Researcher: One acidic side chain stands out on this target: an aspartate in the loop after the first helix, which three heavy-chain residues crowd around. The target is a RelE/ParE family toxin from Thalassospira, the toxin half of a bacterial toxin-antitoxin pair. The binder is an antibody Fv, numbered sequentially along each chain, with H: and L: marking heavy and light residues. Unprefixed residues are the target's.
Target sequence: MQPKQARRIRDVIKLIAENPARDDLDIKKMVNMDAYRVRVGQYRVIYSEDGHILDVIRVGVRGDVYKA
Starting design: VH: EVQLVESGGNLVQPGGSLRLSCEVSGFTISDHPMSWVRQAPGQGLEWLSIISSSGNTKYAESVKDRFTISRPDSKNTLYLQMNSLRAEDTGTYFCARIDKFYPLAMDVWGQGTTVTVSS VL: DIQMTQSPSSLSASVGDRVTITCQASQDIGSFLNWYQQKPGKAPKLLIYGADLSATGVSSKFSGSGSGTHFTLTISSLQPEDIATYYCQQHYSSLASFGGGTKVEIK

Backbone model:
């Protein structure tokens, strides 16, 4: 994962943790674990309520904002 | 192809009302947050309002009690209802799509519709 | 409210020049800054998101940098088609705000 993408993910997760009522991102609560998931660009990010990143999974390529 | 097309701009007197429309094509409008941004003649961009994918709305303080953003579920159209219009509301009004995977990146814009508020 | 201050408000440069535009935030906004280009009589176009990431289809001549409160947009070699006004926009708060713009002209 490129350094710029890693920084982007960390910044977005920190932003969400500071204001969990934000609804300008598609955040889902995980079933049976104390964690959340969100998509940031081409990555699915699993994170704890206090903003710790637990997992980062690359998903499909999107053509909306991202450079191929 | 993703497109946004605004309409409804007109000449109106102070205190009047207008309803702007933004018809979208190439995507489902409810999948993205949507925004209105205006630009007074010769001036910069001013953010006005956003409606989230879940339907929650936010407004700039300058328009909060006078403008209403809406997106009826059965239509691929964004609206801006503008009441109690003032001379300072004169400008070009753009609708913009916000990326659903990155916060507040306005990745597609319409060409704008012009509102003139004059006696 | 987060205020965004762009500088300069306007500039003239020669074809081929490297042009740098700055944007300052009134508080730490992390990397949550977008750049837009608006050519005369046209709608704005997203150039850079997240301070330094290129939007789809945007030339590599445009690059962004910065974090916290100080950000730059660089045009590596100015051409006539780059005549436009450039806007920064913070997206740290849900009440997005734009800078005042930088008008770029060819002398």
């Amino acid at each position: 994962m490129q350094p710029k993408q890693a920084r982007r993910i960390r910044d977005v997760i920190k932003l969400i943790a500071e204001n969990p009522a934000r609804d300008d991102l598609d955040i889902k609560k995980m079933v049976n674990m104390d964690a959340y998931r969100v998509r940031v660009g081409q990555y699915r990010v699993i994170y704890s309520e206090d903003g710790h990143i637990l997992d980062v999974i690359r998903v499909g390529v999107r053509g909306d904002v991202y450079k191929a | 192809e993703v497109q946004l097309v605004e309409s409804g701009g007109n000449l109106v007197q102070p205190g009047g009302s207008l309803r702007l429309s933004c018809e979208v094509s190439g995507f489902t409008i409810s999948d993205h947050p949507m925004s209105w941004v205006r630009q007074a003649p010769g001036q910069g961009l001013e953010w006005l309002s956003i409606i989230s994918s879940s339907g929650n709305t936010k407004y700039a303080e300058s328009v909060k009690d006078r403008f209403t953003i809406s997106r009826p579920d059965s239509k691929n159209t964004l609206y801006l209802q503008m009441n109690s219009l003032r001379a300072e509301d004169t400008g070009t009004y753009f609708c913009a799509r916000i990326d659903k995977f990155y916060p507040l990146a306005m990745d597609v814009w319409g060409q704008g519709t012009t509102v003139t508020v004059s006696s | 409210d987060i205020q965004m201050t762009q500088s300069p408000s306007s500039l003239s440069a020669s074809v081929g020049d490297r042009v740098t535009i700055t944007c300052q935030a009134s508080q730490d906004i992390g990397s949550f800054l977008n750049w837009y280009q608006q050519k005369p009589g046209k709608a704005p176009k997203l150039l850079i998101y997240g301070a330094d990431l290129s939007a789809t289809g945007v030339s590599s001549k445009f690059s962004g940098s910065g974090s916290g409160t100080h950000f730059t947009l660089t045009i590596s070699s100015l051409q006539p088609e780059d005549i436009a006004t450039y806007y920064c926009q913070q997206h740290y708060s849900s009440l997005a705000s734009f800078g005042g713009g930088t008008k770029v002209e060819i002398k």
Which aspartate is it, and what surrounds it?

Modeller: It is D23. Every structure and every binding outcome discussed here is computed; none has been measured. In the starting model, H:S54 and H:N56 in CDR-H2 hydrogen-bond to D23, and H:S52 lies against it. In CDR-H3, H:F101 packs on R39 and pairs backbone to backbone with G41. The light chain covers a helix rich in positive charge. L:D52 forms a salt bridge with R7, L:S31 hydrogen-bonds to R7 and D11, and L:F32 rests on D11, V12 and L15. This design is the first template.

Researcher: Start in CDR-L1, where L:G30 has no lasting contact with the target. How does binding shift, if at all, with the L:G30I mutant?

Modeller: It is predicted to shift upward, so L:G30I joins the template. Glycine offers no side chain here, whereas the isoleucine packs on D11 and K14. The likely reason is added contact area, with the isoleucine covering the carbon-rich part of K14's side chain.

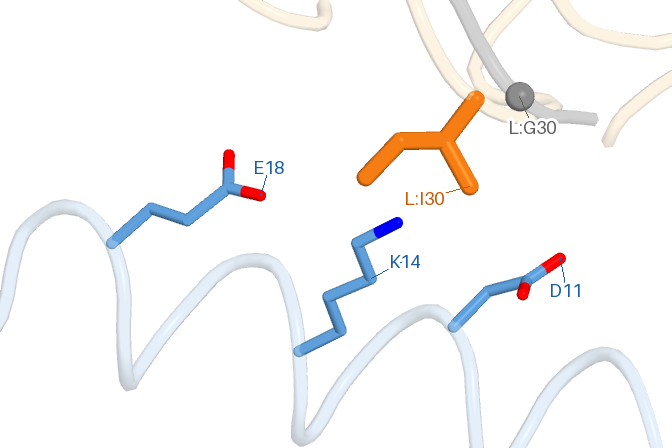
L:G30I beside target residues D11, K14 and E18, with the old side chain gray, the new one orange and the target's residues blue. In every panel, a dashed line is a polar contact in that particular model; some don't hold up in repeat predictions, and the text doesn't count them.

Researcher: Next, CDR-H3, where H:Y102 only grazes R8. Claim: the H:Y102K mutant is a better binder than the template. Agree or disagree?

Modeller: Disagree; it is predicted to bind far worse, and the template stands. The model finds no binding arrangement it can trust, so there are no new contacts to read. A plausible cause is charge: the replacement brings a positive lysine towards a positive arginine.

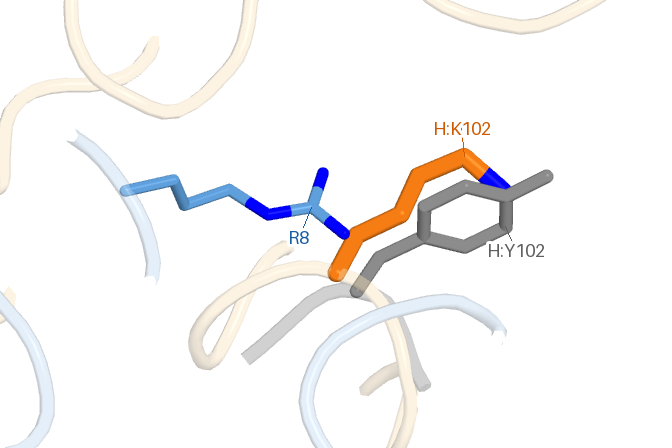
H:Y102K beside target residue R8.

Researcher: Back to L:30, now isoleucine. Does L:I30S make this a weaker binder of the target?

Modeller: Yes, far weaker by prediction, so the isoleucine stays. The serine hydrogen-bonds to K14, but the packing on D11 and K14 is gone. The binder also shifts on the target, and H:F101 loses its backbone pairing with G41. One polar bond apparently doesn't make up for the lost packing. Still, the template managed with bare glycine here before, so the size of the drop probably owes something to the shift as well.

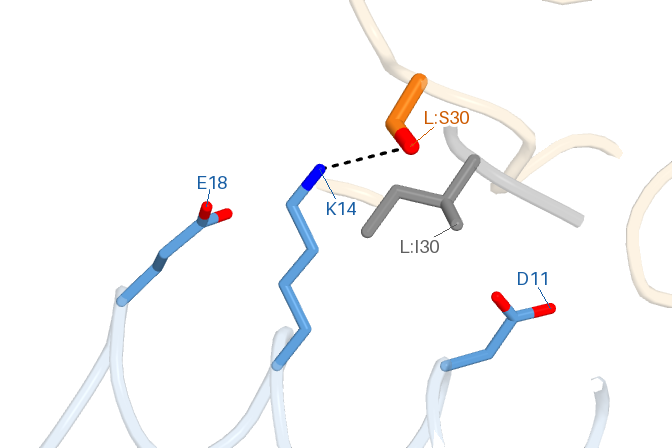
L:I30S beside target residues D11, K14 and E18.

Researcher: In CDR-L3, L:S93 and L:S94 lie at the edge of the interface, with slight contact to R22 and, for L:S94, D24. How does binding shift with the L:S93Q and L:S94Y double mutant?

Modeller: Sharply downward, according to the predictions, and neither replacement is kept. The binder settles in a different place altogether: L:Y94 packs on the target's H52, while L:Q93 only brushes H52 and I53. Two larger side chains may not fit the original arrangement, but the pair was tried together, so neither can be singled out.

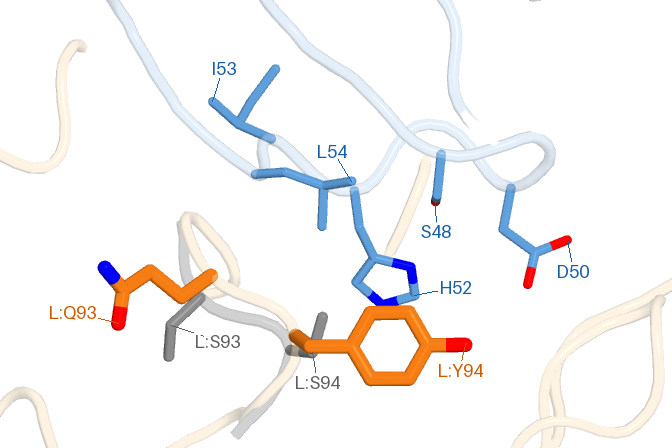
L:S93Q and L:S94Y near target residues S48, D50, H52, I53 and L54, with the old binder laid onto the new pose.

Researcher: Now three at once: H:F101Y in CDR-H3, L:S31W in CDR-L1 and L:S94P in CDR-L3. Claim: this mutant binds better than the template. Agree or disagree?

Modeller: Disagree; the prediction is far worse, and the template is unchanged. It had H:F101 on R39 and G41, L:S31 bonded to R7 and D11, and L:S94 hardly touching R22 and D24. The mutant yields no dependable complex, so its contacts explain nothing. Tryptophan does give up the small hydroxyl that served R7 and D11, but blame can't be divided among the three.

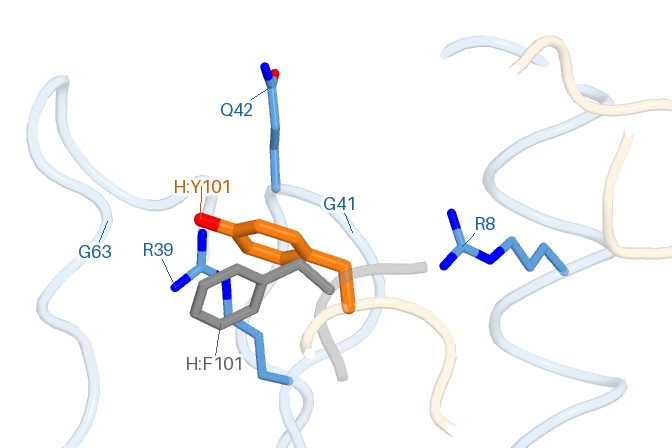
H:F101Y near target residues R8, R39, G41, Q42 and G63, with the mutant laid onto the earlier design's pose.

Researcher: Stay with L:S31, but make it arginine, and add L:A51S in CDR-L2, where the alanine has no steady contact. Does the L:S31R and L:A51S mutant bind the target more weakly?

Modeller: No, it is predicted to be a stronger binder, and both replacements enter the template. L:R31 exchanges the serine's hydrogen bonds for a salt bridge with D11. It also packs along R7, despite the like charges. Opposite charge at D11 probably helps. L:S51 touches the target no more than the alanine did, though the pair isn't separated. Across the interface, H:S52 trades its hydrogen bond with D23 for packing on D24.

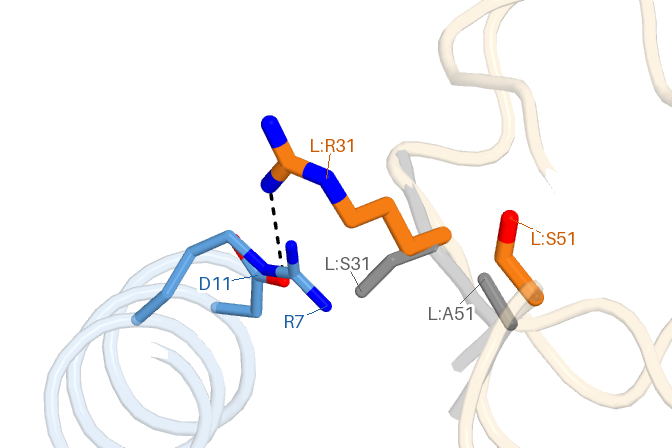
L:S31R and L:A51S near target residues R7 and D11.

Researcher: Another triple: H:Y102D in CDR-H3, L:L53W in CDR-L2 and L:S94I in CDR-L3. How does binding shift?

Modeller: Upward, by prediction, and all three are carried forward. H:Y102 barely met G41; H:D102 packs on it and forms a salt bridge with R8. L:L53 lay on K4 and R8, and the broader L:W53 reaches Q5 too. L:I94 packs on R22 and D24, where the serine had little hold. In addition, H:P103's backbone now bonds to R8, and L:D52 gains a salt bridge with K4. An acid facing R8 makes chemical sense, but the gain belongs to the set.

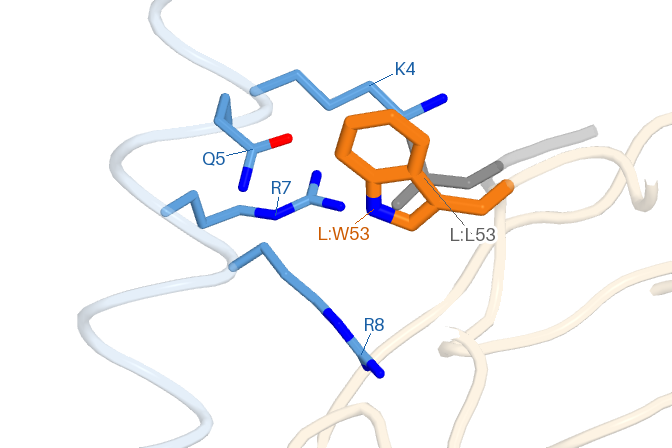
L:L53W near target residues K4, Q5, R7 and R8.

Researcher: H:P103 sits beside that new aspartate. Claim: the H:P103K mutant is a better binder than the template. Agree or disagree?

Modeller: Agree, it is predicted to bind better, and the lysine is kept. The contacts don't clearly say why. H:K103 holds R8 through its backbone, just as the proline did, and its side chain has no listed contact. Elsewhere, H:K100 now packs on L25 and L:H91 hydrogen-bonds to D24, while H:S52 loses its packing on D24 and H:N56 its packing on D23. Those gains may outweigh the losses, but that is only a guess.

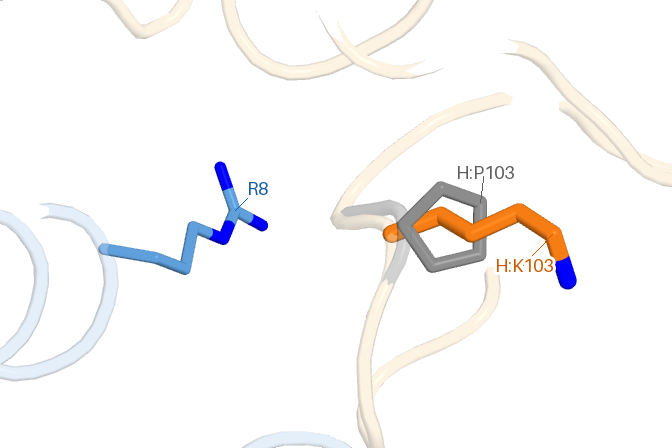
H:P103K beside target residue R8.

Researcher: L:D52 in CDR-L2 has salt bridges to both K4 and R7, packs on K4 and bonds to K4 through its backbone. Does L:D52T weaken the binder?

Modeller: Yes, it is expected to be weaker, so the aspartate remains. Only the backbone bond to K4 survives. Threonine carries no charge, so the loss of both salt bridges is the likely reason.

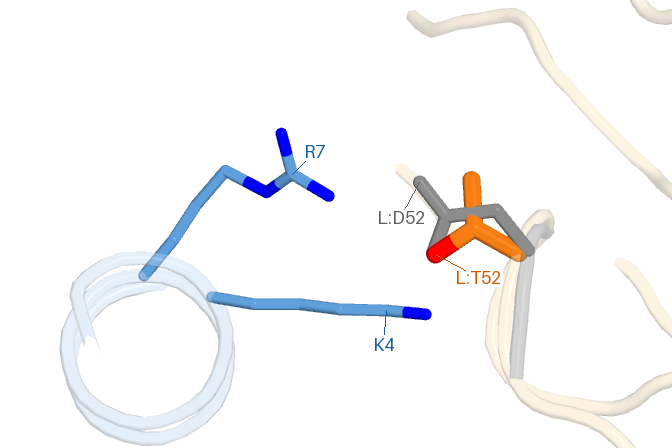
L:D52T near target residues K4 and R7.

Researcher: How about H:D102Q, L:D52E and L:I94H together? How does binding shift?

Modeller: Sharply downward in the predictions, and the template stays put. It has H:D102 bonded to R8 by its backbone and packed on G41, L:D52 paired with K4 and R7, and L:I94 on D24. The mutant gives no reliable pose to compare. Glutamine removes a negative charge near R8, which may hurt. L:D52E keeps its charge on a longer side chain, and nothing here shows whether that alone would be tolerated.

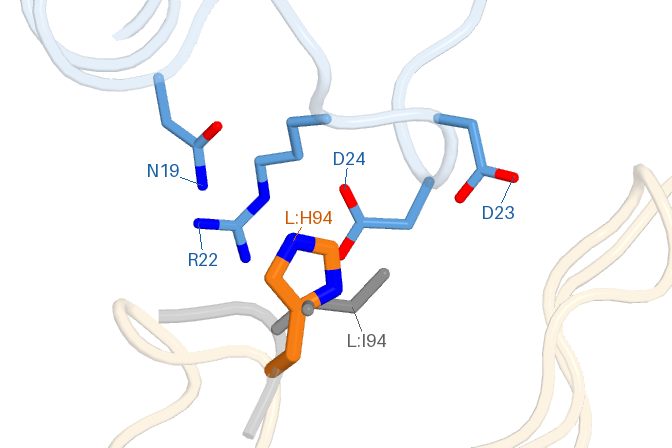
L:I94H near target residues N19, R22, D23 and D24.

Researcher: Three milder changes: H:S52T in CDR-H2, with H:F101Y and H:L104I in CDR-H3. Claim: this mutant beats the template. Agree or disagree?

Modeller: Disagree; the two are predicted to be about equal, and the template is retained. H:T52 keeps the hydrogen bond and packing at D23 and adds packing on D24. H:Y101 still packs on D26 and R39 and pairs with G41's backbone. H:I104 stays on L25, as the leucine did. Similar side chains keep similar contacts, which probably explains the tie. It also suggests that tyrosine at H:101 wasn't enough by itself to spoil the earlier triple.

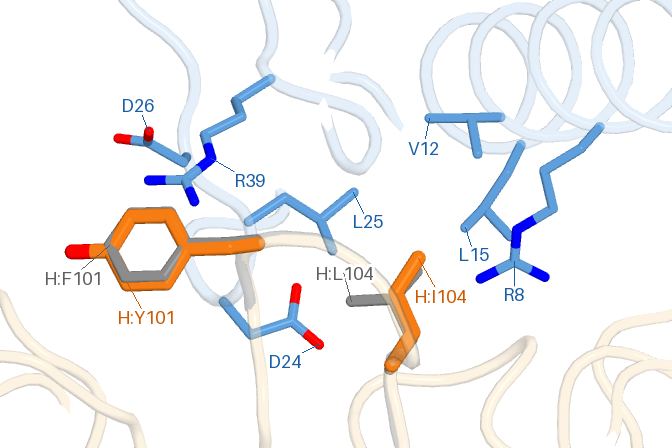
H:S52T's companions H:F101Y and H:L104I near target residues R8, V12, L15, D24, L25, D26 and R39.

Researcher: Tryptophan at L:31 has so far appeared only in company. Does L:R31W, alone, make a weaker binder?

Modeller: Yes, far weaker by prediction, and the arginine stays. The template's L:R31 pairs with D11 and packs on R7; the mutant has no trustworthy pose. Tryptophan can't supply the positive charge that meets D11, which is a reasonable explanation.

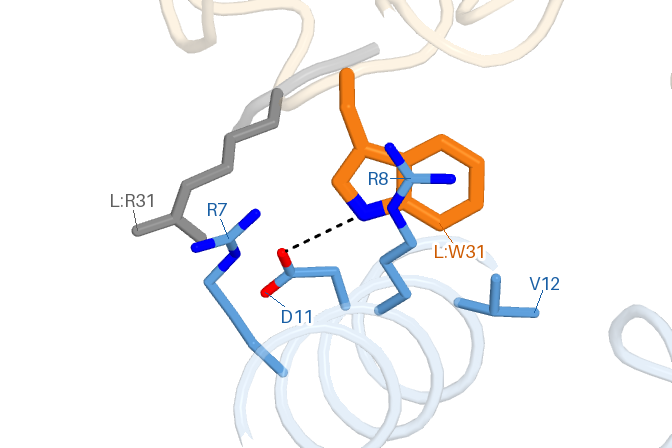
L:R31W near target residues R7, R8, D11 and V12.

Researcher: Then H:N56W in CDR-H2, with L:R31K and L:F32L in CDR-L1. How does binding shift?

Modeller: It is predicted to fall sharply, and none of the three is adopted. H:N56 hydrogen-bonds to D23, L:R31 pairs with D11, and L:F32 covers D11, V12 and L15. No credible complex emerges for the mutant. Lysine preserves the charge at L:31, so the trouble may well lie in losing the aromatic ring at L:32 or in the bulk at H:56, but the set can't be untangled.

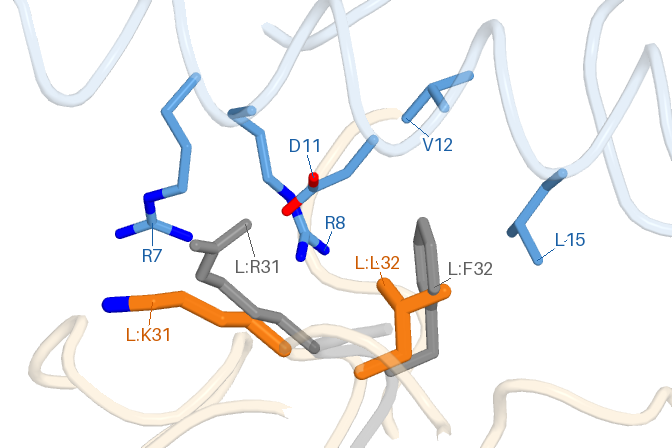
L:F32L and L:R31K near target residues R7, R8, D11, V12 and L15.

Researcher: H:L104 packs on L25. Claim: the H:L104G mutant is a better binder than the template. Agree or disagree?

Modeller: Disagree; it is predicted to bind worse, so the leucine is kept. Glycine leaves L25 without its partner. H:K100 also comes off L25, and H:F101 loses its backbone pairing with G41. H:D102 gains a salt bridge with R8, and H:N56 packs on D23, yet these don't seem to compensate. The missing hydrophobic side chain is the simplest reason.

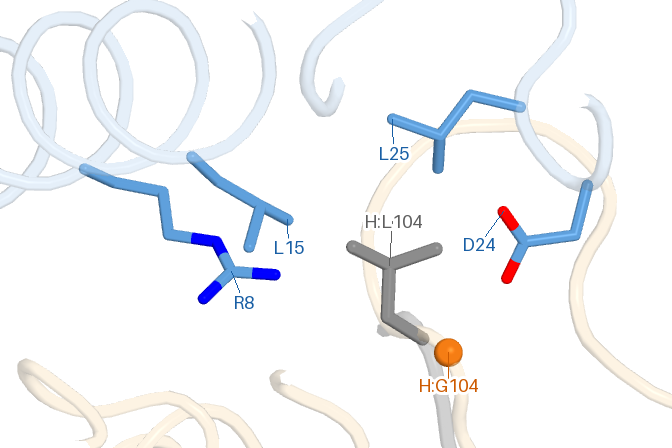
H:L104G near target residues R8, L15, D24 and L25.

Researcher: Return to D23 and one of its hydrogen-bonding partners. Does H:S54Y make this a weaker binder?

Modeller: No, predicted binding is essentially unchanged, and the template keeps its serine. The tyrosine packs on D23 where the serine hydrogen-bonds to it. One contact appears to stand in for the other, with H:S52 and H:N56 still close by.

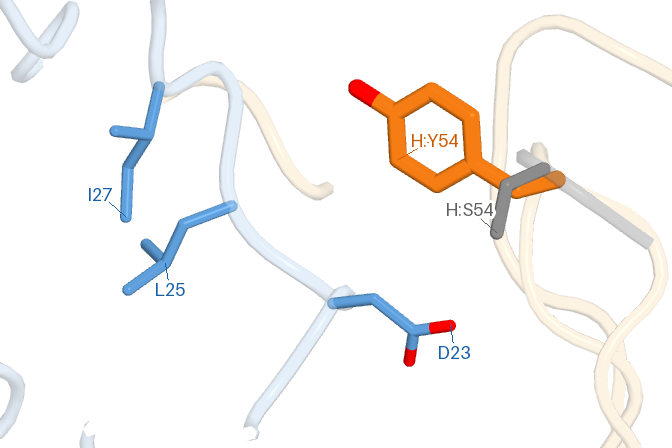
H:S54Y near target residues D23, L25 and I27.

Researcher: Which design is the best overall, then?

Modeller: The H:P103K mutant, predicted to bind far better than the starting design. It also carries H:Y102D, L:G30I, L:S31R, L:A51S, L:L53W and L:S94I.
Final design: VH: EVQLVESGGNLVQPGGSLRLSCEVSGFTISDHPMSWVRQAPGQGLEWLSIISSSGNTKYAESVKDRFTISRPDSKNTLYLQMNSLRAEDTGTYFCARIDKFDKLAMDVWGQGTTVTVSS VL: DIQMTQSPSSLSASVGDRVTITCQASQDIIRFLNWYQQKPGKAPKLLIYGSDWSATGVSSKFSGSGSGTHFTLTISSLQPEDIATYYCQQHYSILASFGGGTKVEIK

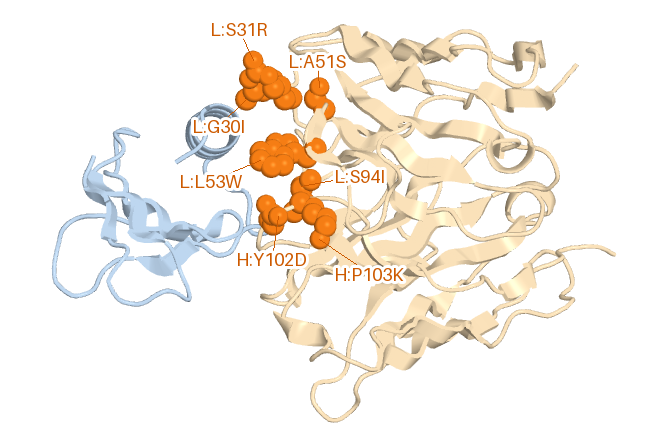
The whole final complex, target pale blue and binder pale orange, with the side chains that differ from the start as orange spheres.

Researcher: What does this target want from a binder?

Modeller: The predictions favor matching its charges and covering the greasy patches between them. Facing K4 and R7, keep an acid at L:52; removing its charge costs binding. Near R8, avoid lysine at H:102. Aspartate looks suitable there, though it was only tried alongside other changes. Opposite D11, arginine at L:31 is favored and tryptophan is not; lysine remains unresolved.

For packing, L:30 wants a hydrophobic side chain such as isoleucine over D11 and K14, not serine. H:104 needs leucine, or probably isoleucine, against L25, and not glycine. An aromatic at H:101 serves R39 and G41, with phenylalanine and tyrosine seemingly interchangeable. L:F32 is worth keeping over V12 and L15, and L:W53 and L:I94 look useful, but none of these three was tested alone.

Around D23, small polar residues at H:52, H:54 and H:56 work well, and H:54 also accepts tyrosine. Lysine at H:103 is favored for reasons the contacts leave open.